Side-chain replacements in a minibinder against phosphoenolpyruvate protein kinase

The target is phosphoenolpyruvate protein kinase from Pseudomonadota, possibly a single domain of it.

Target sequence: MTRSGTWQLHRRSIKIALLVGTLLAAINYGDKILTGSMLATDWIKLILTYFVPYAVATYSAWSTLKTK

Starting binder: PPPSFEEIVEMAEKETRKYFKERYGDSEEGERYFKAYAEGIKIGLEILRKVLGLSPARIYQNAKVLVKEFMFIDAIEANN

A model of the two together, with the target as the first chain:
């Protein structure tokens, strides 16, 4: 594997985080957003929600590459 | 009663195994990919529980989306 493959992995993880993270954010905070009841801590947690799918994608792909 | 965290992790592992078996068959490569992705999903679920403090019902709904992440990976890779 070349170093350019690692860069493509990073870009892939960002795309997945945006797609999947938006779905999770809608599930977890959609009602609060629509009713306008989001607190400051809720906004922080919403941002952290995007890290979940990013971490899953990056860790999983990194683990498969590590065996080589 | 709502599923426990352990039941949610078990469901996620079953779905992950099914996906990689369908894609890679009973190969050693497929088993390795399954294990790596199952670990990643477990880490993600722990973040939902420990950092975000979500209820078990919310974690379950998030897990159902997270296990489908592999389909999104395939779709993105098809464009590369």
């Amino acid at each position: 594997m070349t170093r350019s493959g690692t860069w493509q992995l990073h870009r892939r993880s960002i795309k997945i985080a945006l797609l999947v993270g938006t779905l999770l954010a809608a599930i977890n905070y959609g009602d609060k957003i629509l009713t306008g009841s989001m607190l400051a801590t809720d906004w922080i947690k919403l941002i952290l929600t995007y890290f979940v799918p990013y971490a899953v994608a990056t860790y999983s792909a990194w683990s498969t590459l590590k065996t080589k | 009663p709502p599923p426990s965290f352990e039941e949610i992790v078990e469901m996620a592992e079953k779905e992950t195994r099914k996906y990689f078996k369908e894609r890679y068959g009973d190969s050693e490569e497929g088993e390795r990919y399954f294990k790596a992705y199952a670990e990643g999903i477990k880490i993600g679920l722990e973040i939902l529980r420990k950092v975000l403090g979500l209820s078990p019902a919310r974690i379950y709904q998030n897990a159902k989306v997270l296990v489908k992440e592999f389909m999104f990976i395939d779709a993105i890779e098809a464009n590369n």

All structures and changes in binding described here are computed, and none has been measured.

1. The first candidate carries Leu54→Tyr in a binder loop, where leucine only grazes target Asn28 and Tyr29. It is predicted to engage the target about as tightly as the starting design, which remains the reference, the best design so far. The tyrosine rests against target Asn28 and hydrogen-bonds to Tyr29 and Thr49, but these bonds may only repay the cost of taking polar groups out of water.

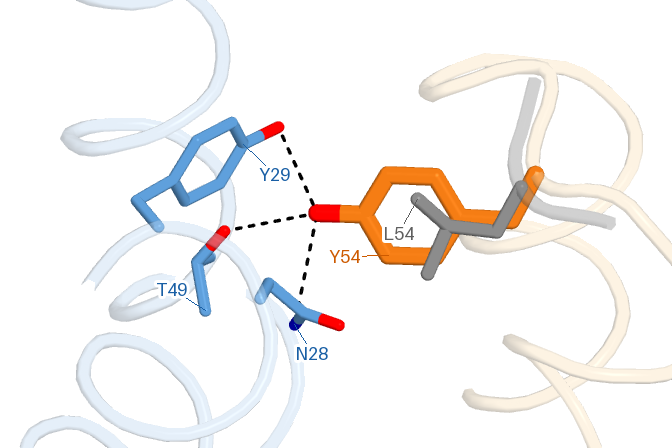
Leu54→Tyr beside target Asn28, Tyr29 and Thr49, with the old side chain gray, the new one orange and target residues blue. Only one of the repeated predictions is pictured each time, with dashes for its possible hydrogen bonds; a bond that most other predictions lack is treated as absent in the text.

2. This candidate combines Glu39→Met, Leu48→Phe and Leu52→Phe in binder helix 2 with Asn62→Ser in helix 3. The original residues contact, respectively, target Tyr59; Val52; Lys45, Leu48 and Thr49; and Leu24 and Asn28. The set seems to diminish predicted affinity and is dropped. Both phenylalanines keep the old partners, but binder Ile47 loses target Val52, and binder positions 62 and 66 lose target Leu24. Crowding by the rings or a gap left by serine could be responsible.

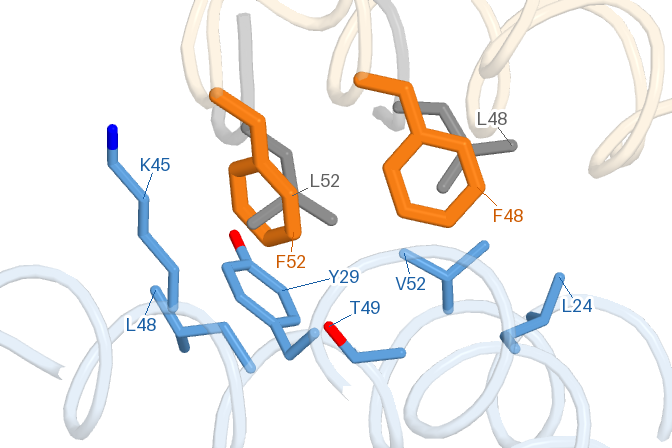
Leu52→Phe and Leu48→Phe among target Leu24, Tyr29, Lys45, Leu48, Thr49 and Val52.

3. Glu69→Leu replaces a helix 3 glutamate that lies against target Ile16, Val20, Pro53 and Val56 and hydrogen-bonds to the backbone of Ala57. Upon this replacement, the complex is predicted to form more readily, and the candidate becomes the reference. Leucine touches only target Val20, while binder Tyr37 gains a hydrogen bond to target Arg12. The likely benefit is that a charge no longer has to be buried against a nonpolar surface.

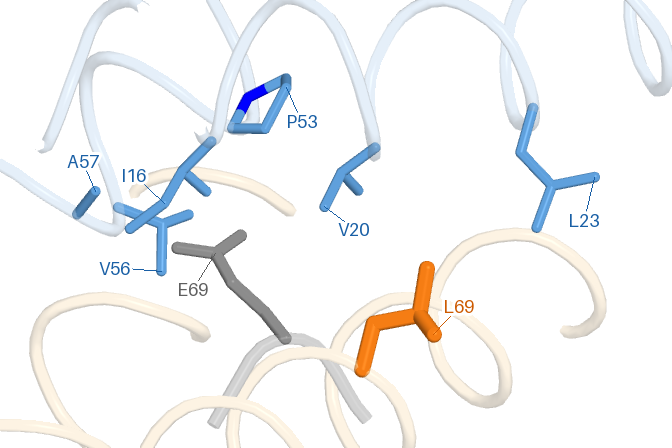
Glu69→Leu with target Ile16, Val20, Leu23, Pro53, Val56 and Ala57.

4. Pro1→Met and Pro3→Tyr in the binder's N-terminal loop accompany Phe34→Tyr and Glu39→Lys in helix 2. Of the old residues, only Glu39 has a steady partner, target Tyr59, which it leans on and hydrogen-bonds to. With this combination, modelled binding gets worse, and the reference stands. Lysine keeps the packing without the hydrogen bond, and binder Ala36 loses target Ser60 and Thr64. The charge reversal may contribute, but its effect is not isolated.

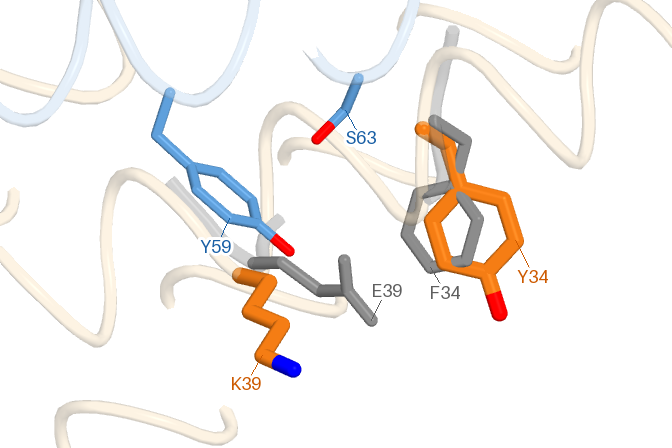
Glu39→Lys and Phe34→Tyr with target Tyr59 and Ser63.

5. Glu77→Gln alters a helix 3 residue that forms a salt bridge with target Arg12. The resulting complex is predicted to hold together far less tightly than that of the reference, so glutamate stays. Glutamine still touches the arginine, but the salt bridge is gone, as is the hydrogen bond from binder Tyr37 to that residue. Since the two side chains are similar in size, the negative charge is probably what matters.

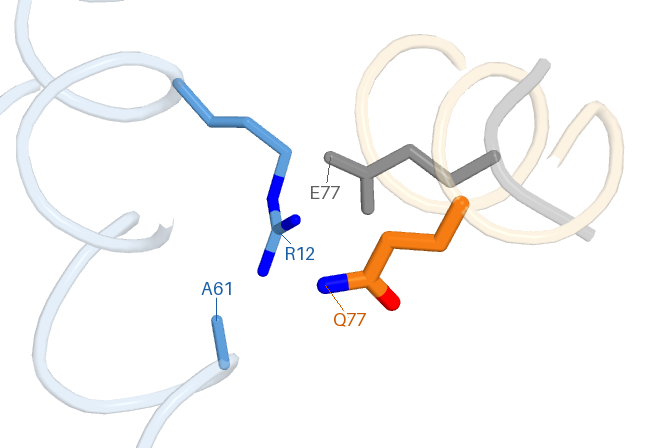
Glu77→Gln near target Arg12 and Ala61, with the old binder superimposed on the new pose.

6. Phe70→Tyr adds a hydroxyl to a helix 3 ring nestled among target Ile16, Pro53, Val56 and Ala57. The binder bearing it is expected to engage the target far less tightly than the reference does, and it is discarded. Tyrosine retains only target Val56. This nonpolar site probably offers neither room nor a bonding partner for the hydroxyl.

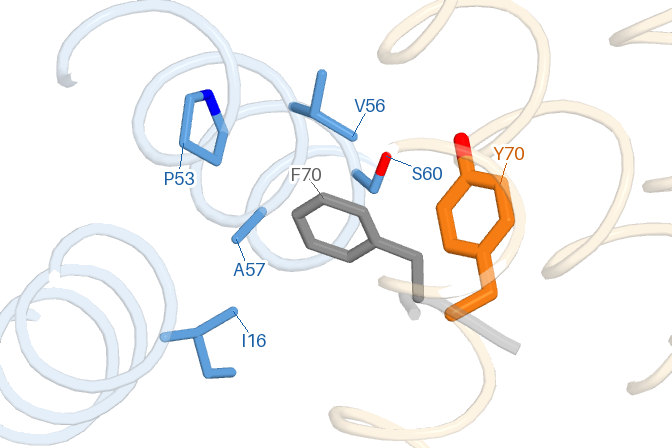
Phe70→Tyr among target Ile16, Pro53, Val56, Ala57 and Ser60.

7. Ile43→Tyr enlarges a helix 2 residue that sits against target Tyr59. The replacement seems to diminish computed affinity and is not kept. The new ring reaches target Ala55 as well as Tyr59, while binder Glu39 loses its hydrogen bond to Tyr59. These small changes do not clearly explain the result, although the bulkier side chain may fit less comfortably.

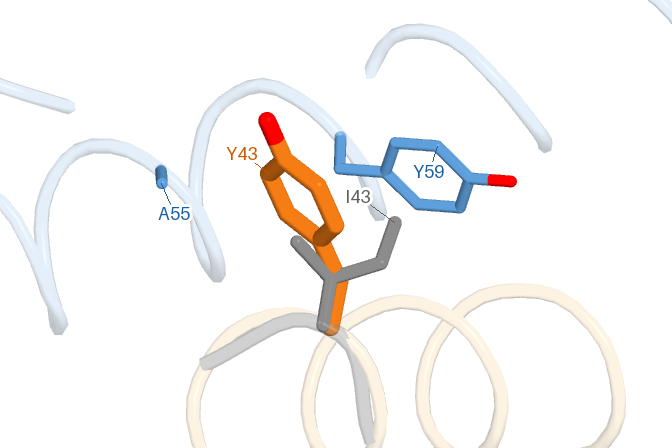
Ile43→Tyr beside target Ala55 and Tyr59.

8. Pro56→Asp changes a helix 3 position with no lasting target contact. After the replacement, the modelled complex forms about as readily, and the reference is unchanged. Aspartate also stays clear of the target, which probably accounts for the tolerance.

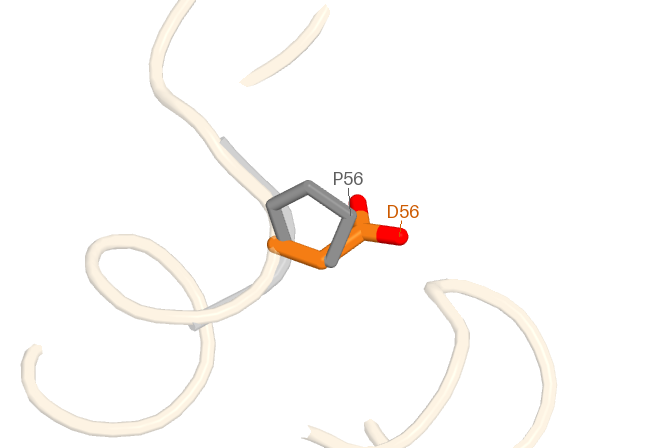
Pro56→Asp, with no target residue close enough to draw.

9. Glu39→Ile removes the helix 2 carboxylate that hydrogen-bonds to target Tyr59. Here, predicted binding stays about where it was, and the reference is retained. Isoleucine still lies against the target ring without the hydrogen bond, and binder Ala36 gives up contacts with target Ser60, Ser63 and Thr64. The bond to Tyr59 therefore appears dispensable, making its loss a weak explanation for candidates 4 and 7.

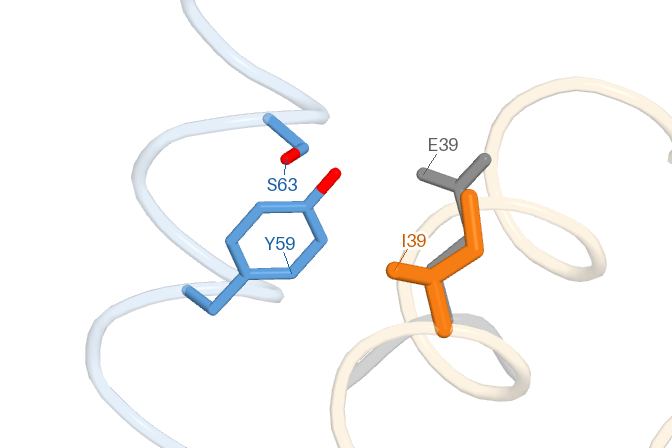
Glu39→Ile with target Tyr59 and Ser63.

10. Pro3→Phe and Leu54→Tyr in the binder's loops join Tyr33→Lys in helix 2 and Tyr60→Leu in helix 3. Beforehand, Tyr33 rests on target Thr64, Leu54 brushes target Asn28 and Tyr29, and the others have no steady partner. This variant is predicted to bind more tightly than the reference and takes its place, with all four replacements. Tyr54 lies against target Asn28 and hydrogen-bonds to Tyr29, Lys33 scarcely reaches target Thr64, and binder Gln61 gains contact with target Ile27. Leu54→Tyr alone is neutral in candidate 1, so the gain may depend on the other changes or on their combination.

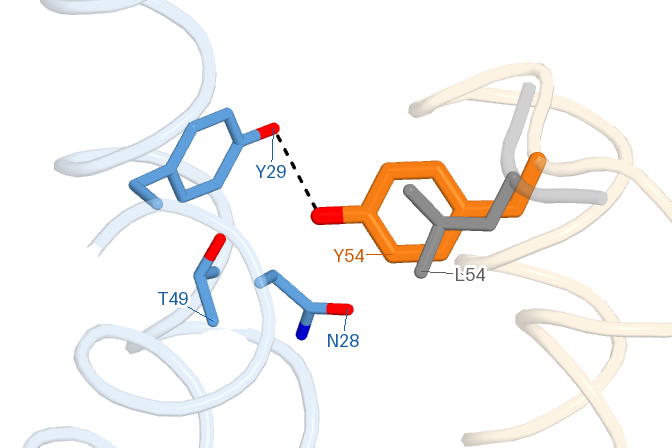
Leu54→Tyr with target Asn28, Tyr29 and Thr49.

11. Arg32→Val, Ala36→Lys and Tyr37→Arg in helix 2 come with Phe70→Asp in helix 3. The old residues contact, in order, target Thr67; Ser60, Ser63 and Thr64; Arg12 and Ser60; and the nonpolar site around Val56. This binder is predicted to engage the target far less tightly than the reference does and is set aside. Val32 and Asp70 make no steady contact, Arg37 only skims the surface, and Lys36 keeps just target Ser63. A carboxylate facing a nonpolar site is a plausible cause, as is a long chain in alanine's place, but the effects cannot be separated.

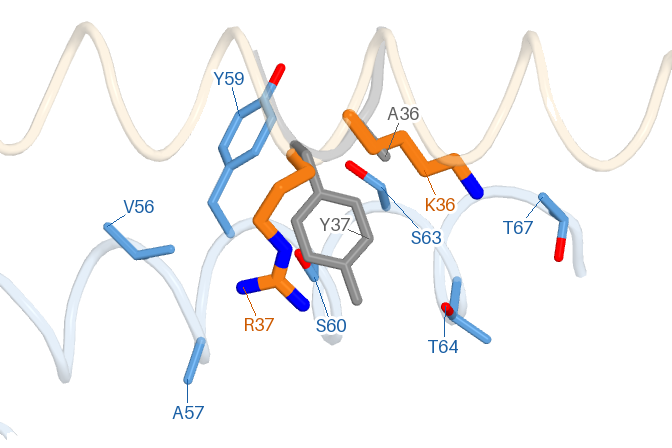
Ala36→Lys and Tyr37→Arg facing target Val56, Ala57, Tyr59, Ser60, Ser63, Thr64 and Thr67.

12. Pro1→Ser changes the binder's first residue, which has no steady contact with the target. It seems to enhance predicted affinity, and this candidate becomes the reference. Serine finds no partner either, although binder Arg32 now also touches target Thr64. The contacts offer no clear explanation for the gain.

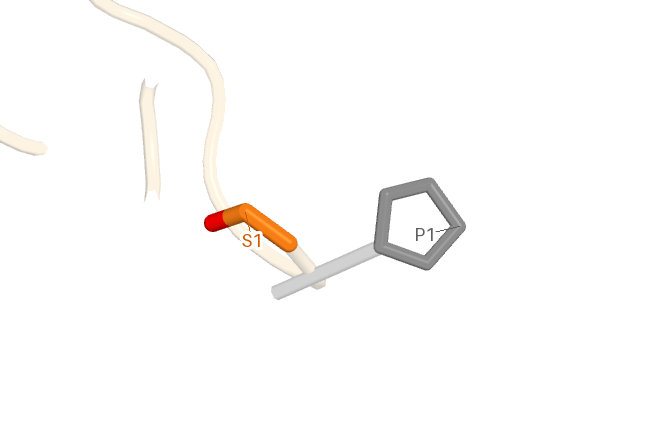
Pro1→Ser, with no target residue near enough to be shown.

13. Phe70→Leu puts a smaller nonpolar side chain where the helix 3 ring meets target Ile16, Pro53, Val56 and Ala57. Upon this replacement, the complex is expected to form less readily, so phenylalanine stays. Leucine reaches only target Val56. Together with candidate 6, this suggests that the site favors the size and flat shape of phenylalanine as well as its nonpolar character.

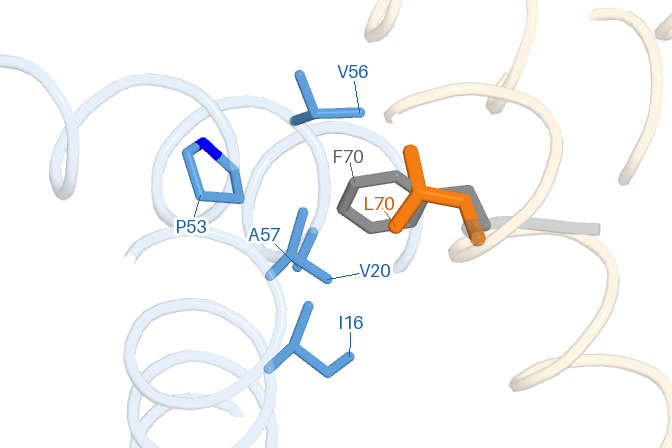
Phe70→Leu among target Ile16, Val20, Pro53, Val56 and Ala57.

14. Glu39→Met now appears alone, at a helix 2 position that touches target Tyr59 without a hydrogen bond in the current reference. In this case, computed binding stays roughly where it was, and the replacement is not adopted. Methionine makes the same contact. As with isoleucine, an uncharged chain against the ring appears to serve as well as glutamate.

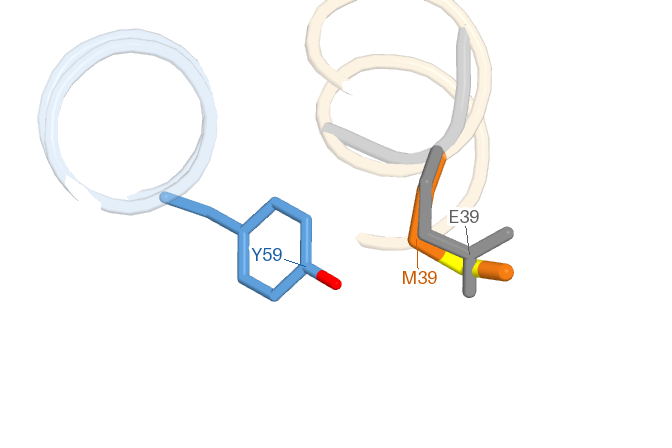
Glu39→Met beside target Tyr59.

15. Tyr54→Phe takes the hydroxyl from the loop residue that rests on target Asn28 and hydrogen-bonds to Tyr29. The variant is predicted to bind about as tightly as the reference, which keeps its tyrosine. Phenylalanine lies against both target residues, so ring packing may make up for the missing bond.

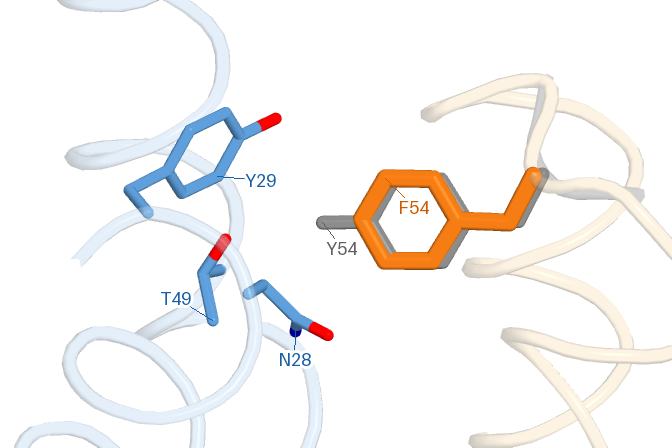
Tyr54→Phe with target Asn28, Tyr29 and Thr49.

16. Arg58→Asn shortens a helix 3 residue that lies along target Asn28 and hydrogen-bonds to its backbone and side chain. The binder bearing it is modelled to engage the target less tightly than the reference does, and arginine is retained. Asparagine makes no lasting contact, probably because it is too short. A new hydrogen bond from binder Tyr54 to target Asn28 apparently does not compensate.

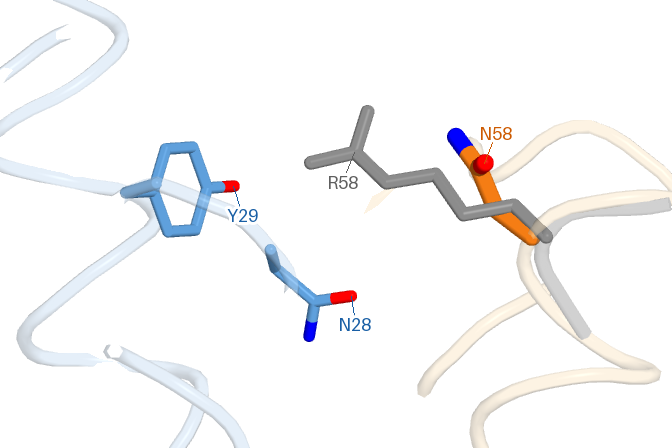
Arg58→Asn near target Asn28 and Tyr29.

17. Phe3→Pro and Tyr54→Phe in the loops accompany Leu69→Ala and Phe70→Met in helix 3. Phe3 has no steady partner, Tyr54 contacts target Asn28 and Tyr29, Leu69 covers target Val20 and Leu23, and Phe70 occupies its nonpolar site. Together the replacements seem to diminish computed affinity, and none is kept. Phe54 touches only target Asn28, Ala69 loses target Leu23, and Met70 loses target Pro53 and Ala57. Thinner nonpolar packing is the likely cause, consistent with candidate 13, although no single replacement can be blamed.

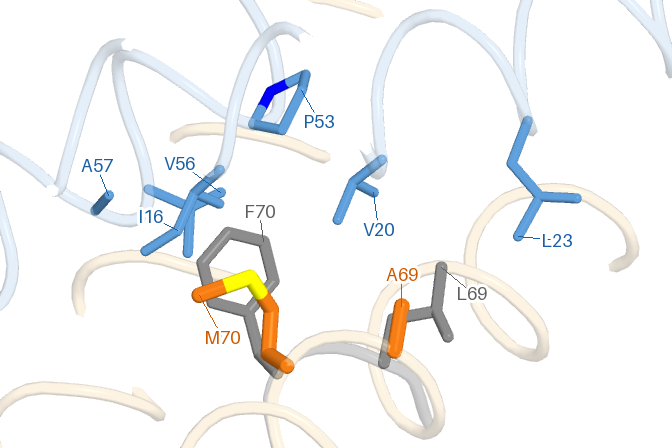
Phe70→Met and Leu69→Ala with target Ile16, Val20, Leu23, Pro53, Val56 and Ala57.

18. Arg32→Lys and Leu48→Gln in helix 2 join Arg58→Lys and Gln61→Leu in helix 3. The original residues touch, respectively, target Thr64, Thr67 and Lys68; Val52; Asn28; and Ile27. With this set, predicted binding gets worse, and the reference stands. Lys32 keeps only target Thr67, Gln48 hardly reaches target Val52, and Lys58 bonds to the backbone of target Asn28 but not its side chain. Leu61 preserves the contact with target Ile27. Several separate losses may be adding up.

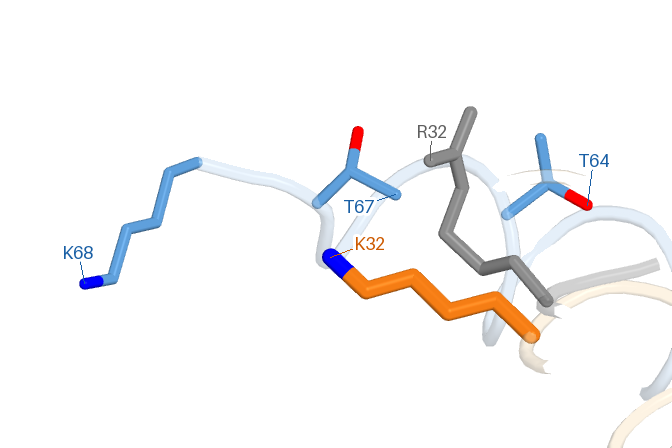
Arg32→Lys beside target Thr64, Thr67 and Lys68.

The best design overall is candidate 12, which carries Pro1→Ser, Pro3→Phe, Tyr33→Lys, Leu54→Tyr, Tyr60→Leu and Glu69→Leu. It is predicted to bind far better than the starting design, and its interface is modelled with confidence.

Final binder: SPFSFEEIVEMAEKETRKYFKERYGDSEEGERKFKAYAEGIKIGLEILRKVLGYSPARILQNAKVLVKLFMFIDAIEANN

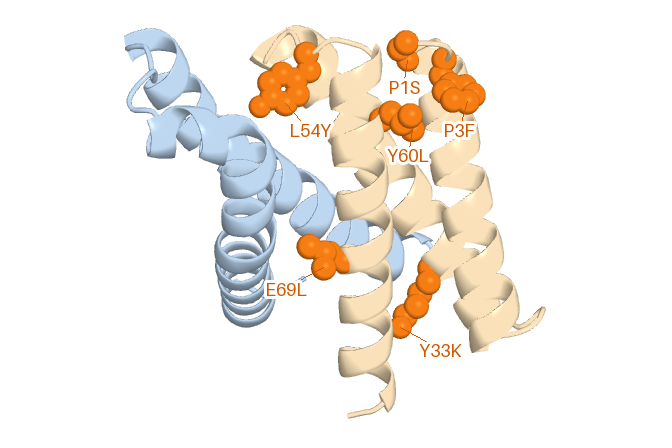
The whole final complex, with the target pale blue, the binder pale orange and the side chains that differ from the start as orange spheres.

Against this target, the predictions favor a nonpolar center flanked by specific polar contacts. The clearest preferences lie in binder helix 3: phenylalanine at 70 against target Ile16, Pro53, Val56 and Ala57; a negative charge at 77 for target Arg12; leucine in place of glutamate at 69, beside target Val20 and Leu23; and a long hydrogen-bond donor, arginine, at 58 for target Asn28. In helix 2, isoleucine is preferred to tyrosine at 43, next to target Tyr59. Support for keeping binder Arg32, Ala36, Tyr37, Leu48, Leu52 and Asn62 is weaker because it comes only from combined replacements.

Binder position 39 accepts glutamate, isoleucine or methionine, and position 54 accepts tyrosine or phenylalanine, so neither appears to need a hydrogen bond. The predictions argue against placing charge or a hydroxyl in the nonpolar center, shrinking the side chain at 70, neutralizing 77, or shortening 58 until it no longer reaches the target.